Designing a minibinder against a Clostridium MerR family regulator

The target is a MerR family transcriptional regulator from Clostridium, possibly a single domain of it: KELGMSLDEIKEIIQNPNFEKIGDSSSKEAKALAELHKKWLCIYWDKYSKEAHVGVAQMYVYDERFKEYYDKHGDGLAEFLRDAIVEYTRDR

The starting binder has 64 residues and three helices: SSIYLEFYKAAYNFLPEDDKKSALKNAEKVIEEADDSDEYGSIEKREQLNALKVFVKYIKKLQQ

Co-folded model of the target and the binder:
């Protein structure tokens, strides 16, 4: 009965002190984050598409509105989330 | 327009065409379930729900 998870919830997870691996997109923590983000998208998407998942992740880096949305909370957060998702989808 | 609306538009456009109809139908289901609930989310979750409603109306107009 969730409304659907938000971009803010992903941001809060990335900023959690227990995620000390920001900057290491191949870590198990980064893969777990990418999986949570996939789960979030699938609240809205009925079917998962890894190509669309990568497209969204790239948008966070190359669309300044989304990049600023994440990076105002720490330099490189948008890029880290993108890298985590790209790494995640590469292995699938 | 809100950042959530722009997110919904972009995420929808990245989907393969075969998946777009089911995503739209699923978005309508999410709206319906949220409207049937007595629970309130945060101000941001209310903004997200409103943006999702605008998104669904927008896509339906384009398809008519």
């Amino acid at each position: 009965k969730e409304l659907g998870m938000s971009l803010d919830e992903i941001k809060e997870i990335i900023q959690n002190p227990n995620f000390e691996k920001i900057g290491d997109s191949s870590s198990k923590e980064a893969k777990a984050l990418a999986e949570l983000h996939k789960k979030w998208l699938c609240i809205y998407w009925d079917k998962y598409s890894k190509e669309a998942h990568v497209g969204v992740a790239q948008m966070y880096v190359y669309d300044e509105r989304f990049k600023e949305y994440y990076d105002k909370h720490g330099d490189g957060l948008a890029e880290f989330l993108r890298d985590a998702i790209v790494e995640y989808t590469r292995d699938r | 327009s809100s950042i959530y609306l722009e997110f919904y538009k972009a995420a929808y456009n990245f989907l393969p065409e075969d998946d777009k109809k089911s995503a739209l139908k699923n978005a309508e289901k999410v709206i319906e379930e949220a409207d049937d609930s007595d629970e309130y989310g945060s101000i941001e979750k209310r903004e997200q729900l409103n943006a999702l409603k605008v998104f669904v109306k927008y896509i339906k107009k384009l398809q008519q």

On the target, the site includes a hydrophobic patch around Met59, Tyr60, Phe66 and Tyr69, a stretch from Ile43 to Lys47 where a helix ends in a loop, and the region around Leu3. The binder's first helix covers the patch, its second follows the stretch, and its third reaches Leu3 and Tyr44. All structures and outcomes here are computed, not measured. Substitutions are always in the binder.

1. Leu15, in a loop, rests on the target's Trp45, while Glu39, in another loop, has no steady partner. If the binder acquires Leu15→Ala and Glu39→Tyr, which way does binding move? Sharply upward, the prediction says, and both substitutions are kept. Ala15 still meets Trp45, and Tyr39 lies against the target's Gly4. A smaller side chain may let the loop settle more comfortably beside the tryptophan, but either substitution could be responsible.

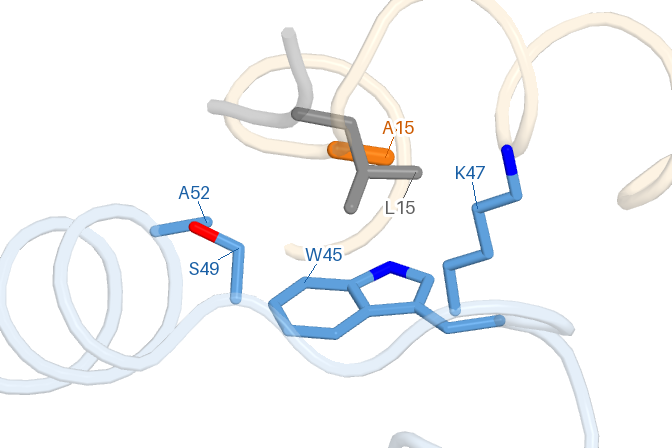
Leu15→Ala beside target Trp45, Lys47, Ser49 and Ala52, with the old side chain gray, the new one orange and the target's residues blue. In every panel, a dashed line is a polar contact in that particular model; the text goes by what most predictions agree on, which may be fewer bonds.

2. Asp18 forms a salt bridge with the target's Lys47, and Tyr40 grazes its Leu3. Is a variant with Asp18→Glu and Tyr40→Phe better, worse or tied with the best design so far? A predicted tie, so neither is kept. Glu18 only brushes Lys47, and Phe40 has no lasting contact. These peripheral interactions seem to contribute little.

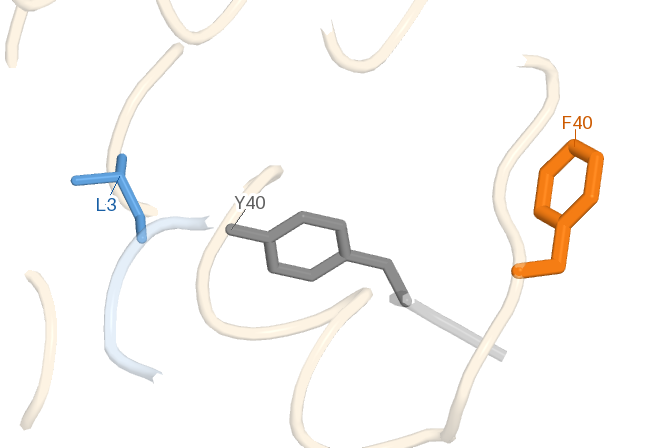
Tyr40→Phe near target Leu3.

3. Asn26, in the second helix, hydrogen-bonds to the target's Tyr44 backbone and to Asp46; Tyr39 lies on the target's Gly4. Do Asn26→Glu and Tyr39→Trp favour or disfavour the complex? The model disfavours it, and both are dropped. Trp39 shifts to the target's Leu3, while Glu26 loses the hydrogen bonds and puts a negative charge near Asp46. An amide can donate hydrogen bonds where a carboxylate cannot, which may explain the loss.

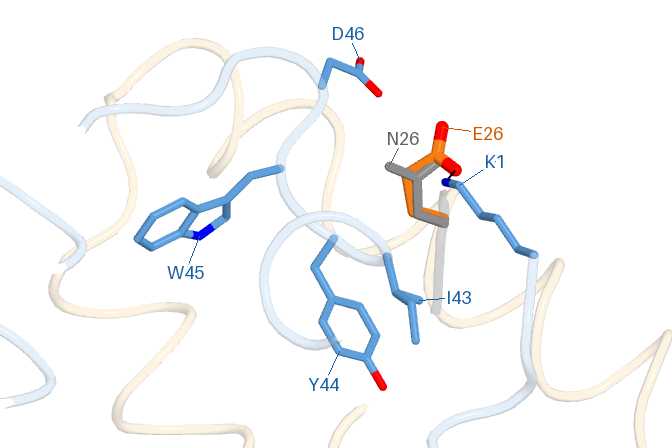
Asn26→Glu among target Ile43, Tyr44, Trp45 and Asp46.

4. Ala10, in the first helix, touches the target's Phe66. Asp19, in the second, lies against the target's Trp45 and Lys47 and hydrogen-bonds to the backbone of Asp46 and Lys47. What is the likely effect of Ala10→Val with Asp19→Ser? A predicted gain in binding, and both join the best design so far. Val10 reaches the target's Met59 as well as Phe66. Ser19 retains the backbone bonds, and the binder's Ser22 now bonds to the target backbone at Tyr44 and Asp46. Fuller hydrophobic packing and less negative charge near Asp46 could both help.

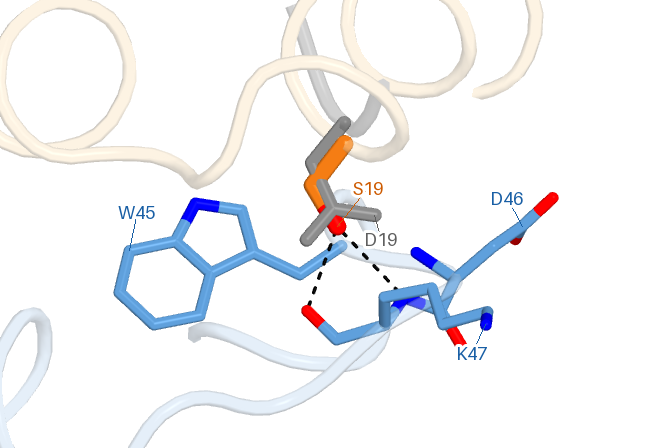
Asp19→Ser beside target Trp45, Asp46 and Lys47.

5. Late in the second helix, Glu33 skims the target's Lys1 and Ala34 sits on its Leu3. Where would Glu33→Gln and Ala34→Leu take binding? Probably nowhere: the prediction stays flat, and the design is unchanged. Gln33 leans on Lys1, but Leu34 finds no stable partner, so its extra bulk apparently adds no useful packing.

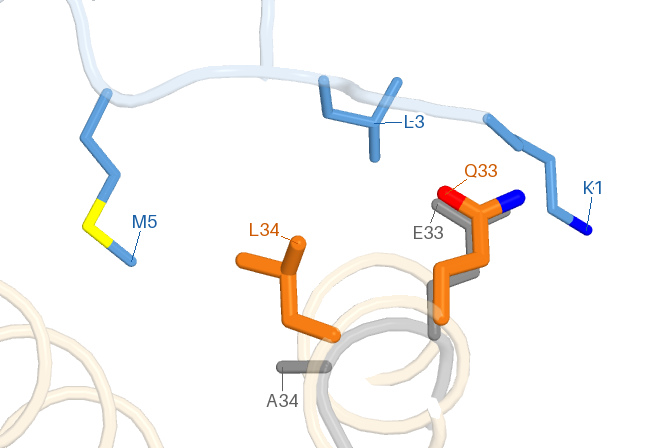
Ala34→Leu and Glu33→Gln near target Lys1, Leu3 and Met5.

6. Ser19 touches the target's Trp45 and bonds to the backbone of Asp46 and Lys47. Glu44, in the third helix, pairs with the target's Lys11 but sits near its like-charged Asp8. Would you call Ser19→Asp with Glu44→Met better, worse or a tie? Worse, by prediction, and neither stays. Asp19 keeps the backbone bonds, but the binder's Pro16 leaves the target's Trp45 and Ser22 loses its bond to the target's Tyr44. Met44 gives up the salt bridge for glancing contacts. This fits a preference for serine at 19, without isolating it.

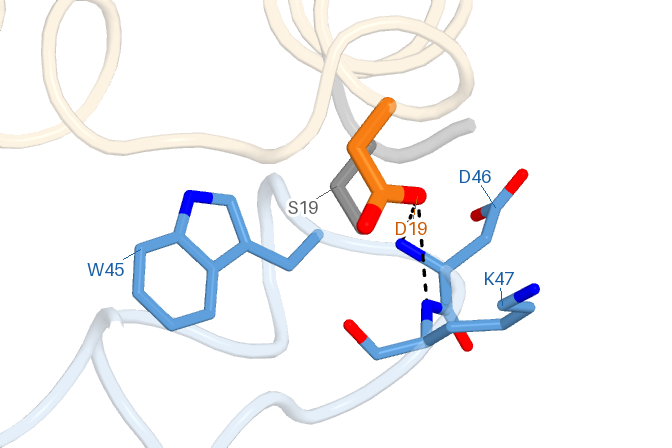
Ser19→Asp beside target Trp45, Asp46 and Lys47.

7. Ile3, in the first helix, nestles against the target's Arg65, Phe66 and Tyr69; Leu49, in the third, touches its Leu3. Is complex formation helped or hindered by Ile3→Tyr and Leu49→Phe? Hindered, the calculation suggests, so both are discarded. Tyr3 retains only Tyr69, and Phe49 gains no new partner. Flat rings may fit these spots less well than branched aliphatic chains.

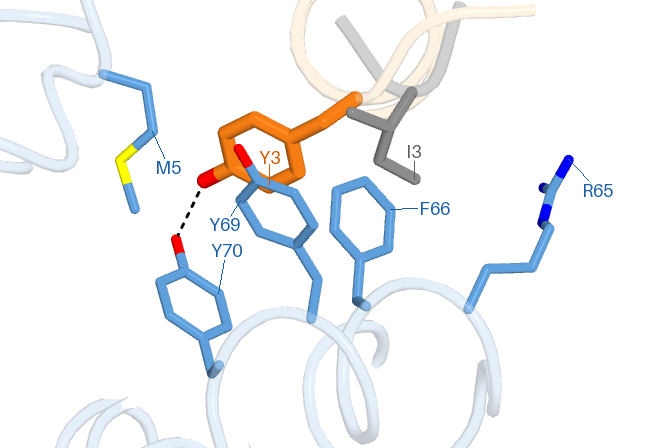
Ile3→Tyr near target Arg65, Phe66, Tyr69 and Tyr70.

8. Ile3 has those same partners, and Asn26 hydrogen-bonds to the target's Asp46 and the backbone of Ile43 and Tyr44. What should we expect from Ile3→Pro and Asn26→Lys? A large loss in predicted binding, and neither is kept. Pro3 touches only the target's Tyr69. Lys26 forms a salt bridge with Asp46, but the backbone bonds from binder positions 26 and 22 disappear. The charge pair seems unable to make up for the lost bonds and packing.

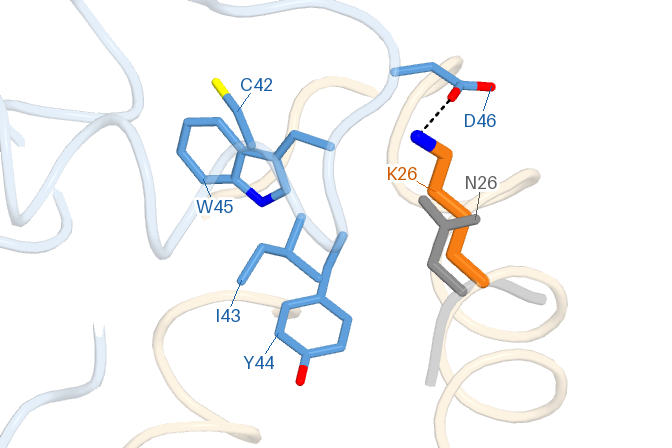
Asn26→Lys beside the target stretch from Cys42 to Asp46.

9. Glu33 hardly reaches the target's Lys1, while Leu52, in the third helix, presses on its Tyr44. Which direction does binding take with Glu33→Val and Leu52→Glu? Downward, the model predicts, and both are set aside. Val33 remains marginal, and Glu52 keeps the Tyr44 contact and adds a hydrogen bond to it. Stripping water from a carboxylate beside that ring may cost more than the bond repays.

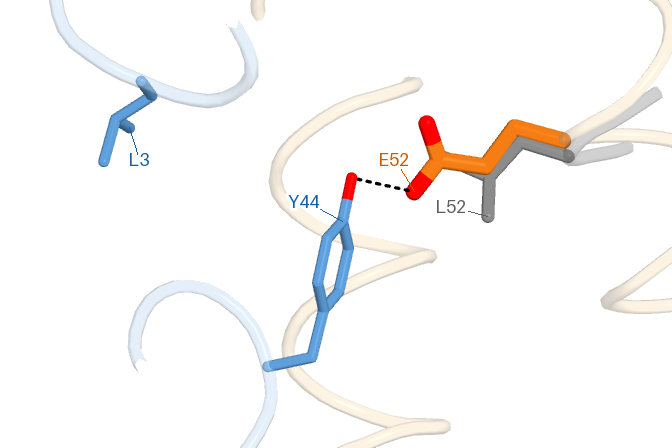
Leu52→Glu near target Leu3 and Tyr44.

10. In the first helix, Phe7 sits among the target's Tyr60, Phe66, Tyr69 and Tyr70, and Phe14 covers its Gly55, Val56 and Met59. How does a variant with Phe7→Trp and Phe14→Trp compare: better, worse or level? Worse in the model, so the phenylalanines stay. Trp7 hydrogen-bonds to Tyr60 and reaches the target's Met5, Leu7 and Leu41, but leaves Tyr69 and Tyr70. Trp14 loses Met59. The larger rings may disturb the seating of the helix, since the binder's Tyr8 and Ala11 also leave the target's Trp40.

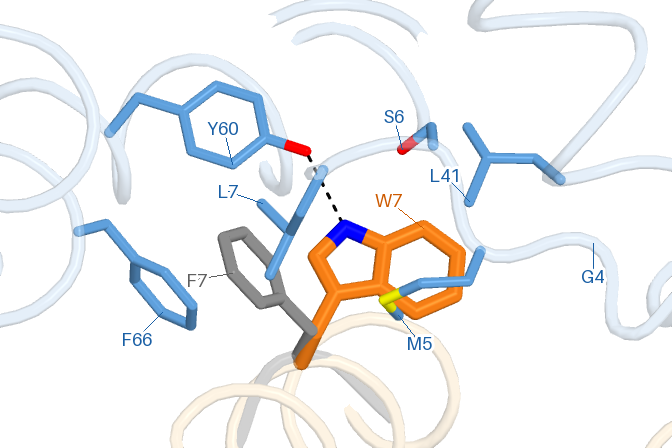
Phe7→Trp among target Met5, Leu7, Leu41, Tyr60 and Phe66.

11. Ala11 touches the target's Trp40, and its backbone hydrogen-bonds to Trp45. Glu44 lies near the target's Asp8 and pairs with Lys11. Do Ala11→Ile and Glu44→Met favour the complex or disfavour it? Neither, as far as the prediction goes, and they are not adopted. Ile11 keeps alanine's contacts and adds the target's Leu41, Tyr44 and Val56, while Met44 loses the salt bridge. The effects may cancel, or both may be small.

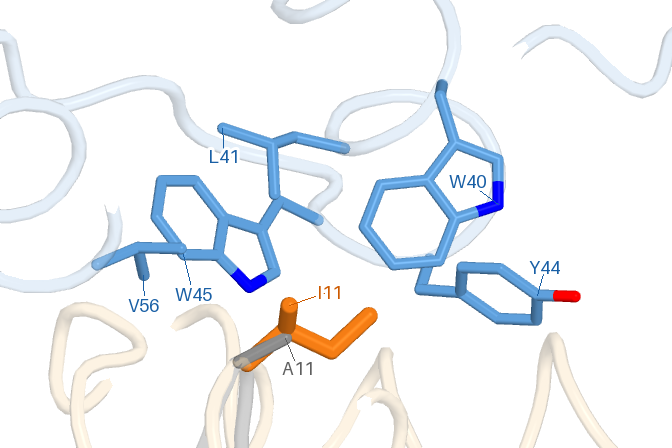
Ala11→Ile among target Trp40, Leu41, Tyr44, Trp45 and Val56.

12. Asn26 bonds to the target's Ile43, Tyr44 and Asp46, and Glu33 is at the fringe by its Lys1. What is the likely result of Asn26→Val and Glu33→Asp? Weaker predicted binding, so neither carries forward. Asp33 has no steady contact. Val26 rests on Tyr44 but cannot hydrogen-bond through its side chain, and the binder's Ser22 again loses its backbone bonds. Position 26 is the likelier cause, since residue 33 had little contact to lose.

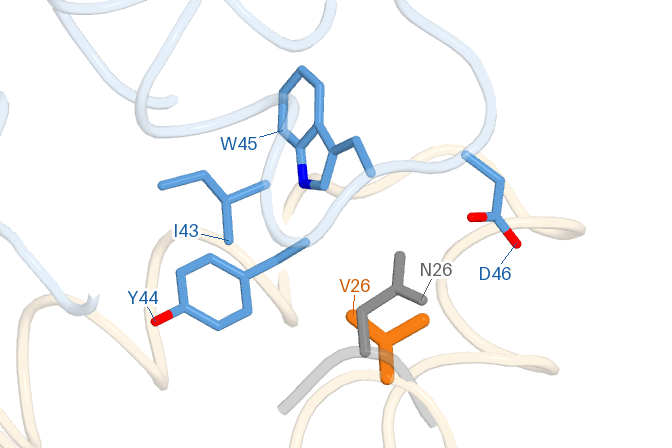
Asn26→Val beside target Ile43, Tyr44, Trp45 and Asp46.

13. Phe7 occupies the target's aromatic cluster, and Asn26 bonds to its Ile43, Tyr44 and Asp46. Suppose the best design so far takes Phe7→Tyr and Asn26→Leu: where does binding go? Steeply down, by prediction, and both are dropped. Tyr7 keeps phenylalanine's partners and adds the target's Trp40. Leu26 merely rests on Tyr44, and the binder's Ser22 loses its backbone bonds too. The broken network is a plausible cause, though burying a hydroxyl at position 7 could also cost.

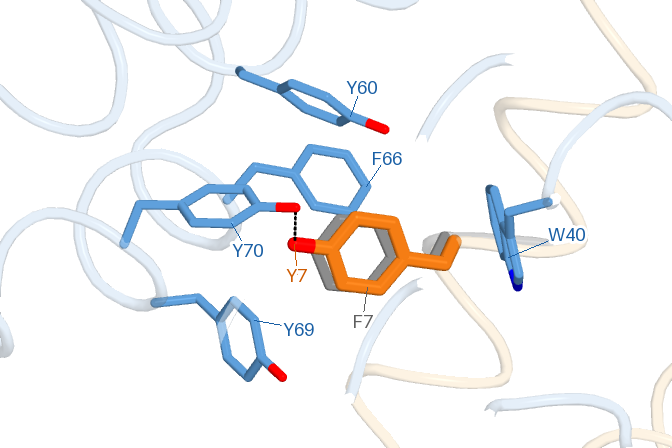
Phe7→Tyr among target Trp40, Tyr60, Phe66, Tyr69 and Tyr70.

14. Ala11 meets the target's Trp40 and Trp45, while Tyr39 no longer holds a steady contact in the best design so far. Is Ala11→Ile with Tyr39→Ser better, worse or a tie? The prediction is a tie, leaving the design as it is. Ile11 packs against the target's Trp40, Leu41, Tyr44 and Trp45, and Ser39 has no lasting partner. Again the added packing brings no net gain, for reasons the contacts leave unclear. Tyrosine at 39 appears dispensable here.

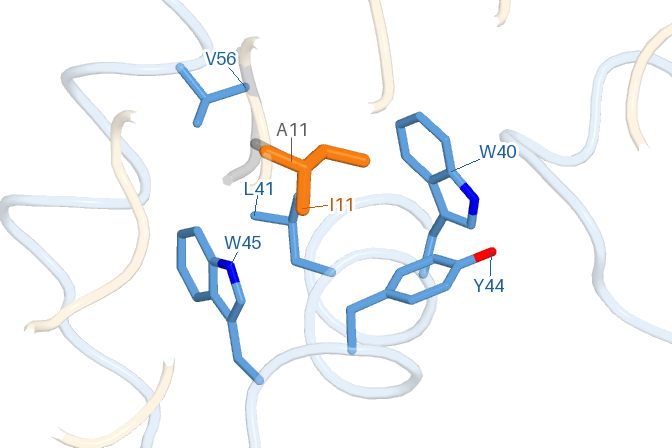
Ala11→Ile beside target Trp40, Leu41, Tyr44, Trp45 and Val56.

15. Glu6 lies against the target's Arg65 and Phe66, forming a salt bridge with the arginine. Ser22 bonds to the target backbone at Tyr44 and Asp46. Is the complex favoured or disfavoured by Glu6→Trp and Ser22→Val? Disfavoured in the model, and neither is retained. Both new side chains still touch the target, but the salt bridge and serine's bonds vanish, as does the bond from the binder's Asn26 to the target's Ile43. Hydrophobic contact seems a poor replacement for these polar links.

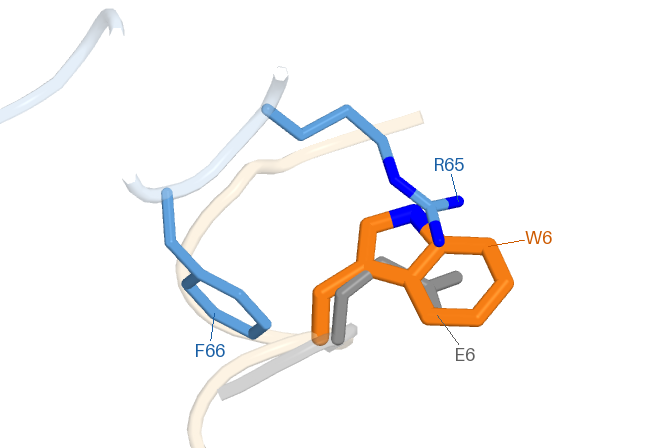
Glu6→Trp beside target Arg65 and Phe66.

16. Glu6 pairs with the target's Arg65, and neighbouring Phe7 contacts its Tyr60, Phe66, Tyr69 and Tyr70. What effect would you expect of Glu6→Ile and Phe7→Gln? A predicted loss in binding, so both are discarded. Ile6 keeps the packing but not the salt bridge. Gln7 hydrogen-bonds to Tyr60 and touches the target's Trp40 and Phe66, yet leaves Tyr69 and Tyr70. A flexible amide probably fills this aromatic cluster poorly.

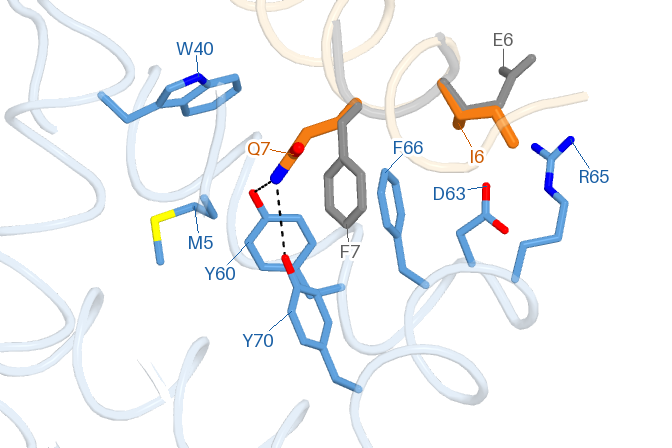
Phe7→Gln and Glu6→Ile near target Tyr60, Arg65, Phe66 and Tyr70.

The best design overall is variant 4, carrying Ala10→Val, Leu15→Ala, Asp19→Ser and Glu39→Tyr. It is predicted to bind far better than the start, with a confidently modelled interface: SSIYLEFYKVAYNFAPEDSKKSALKNAEKVIEEADDSDYYGSIEKREQLNALKVFVKYIKKLQQ

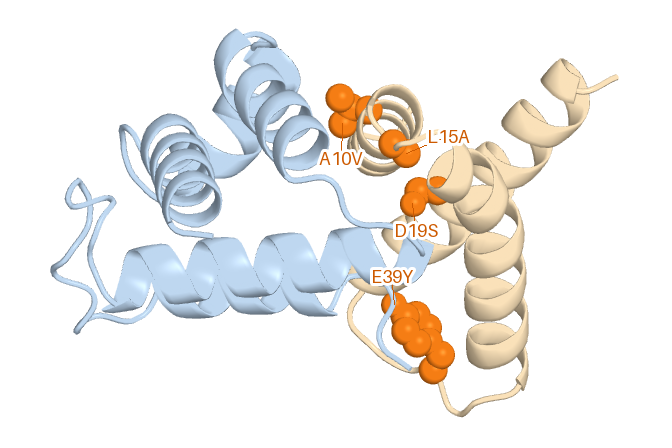
The final complex, with the target pale blue, the binder pale orange and the side chains that differ from the start as orange spheres.

What does this target want? Because substitutions came in pairs, each preference is an inference. Against the target's hydrophobic patch, the predictions favor a binder with branched aliphatic side chains at 3 and 10, phenylalanines at 7 and 14, and glutamate at 6 to pair with the target's Arg65. Beside the target's Trp45 they favor alanine at 15, and against its Tyr44, leucine at 52.

Along the target backbone from Ile43 to Lys47, they favor short, neutral hydrogen-bonding side chains: the binder's Ser19, Ser22 and Asn26. Every variant that replaces Asn26 is predicted to bind less well, whether the newcomer is acidic, basic or hydrophobic. Binder positions 11, 18, 34, 39 and 40 look more tolerant. The predictions argue against enlarging the rings at 7 and 14, putting a charge at 52, or trading the backbone hydrogen bonds for hydrophobic bulk or a salt bridge.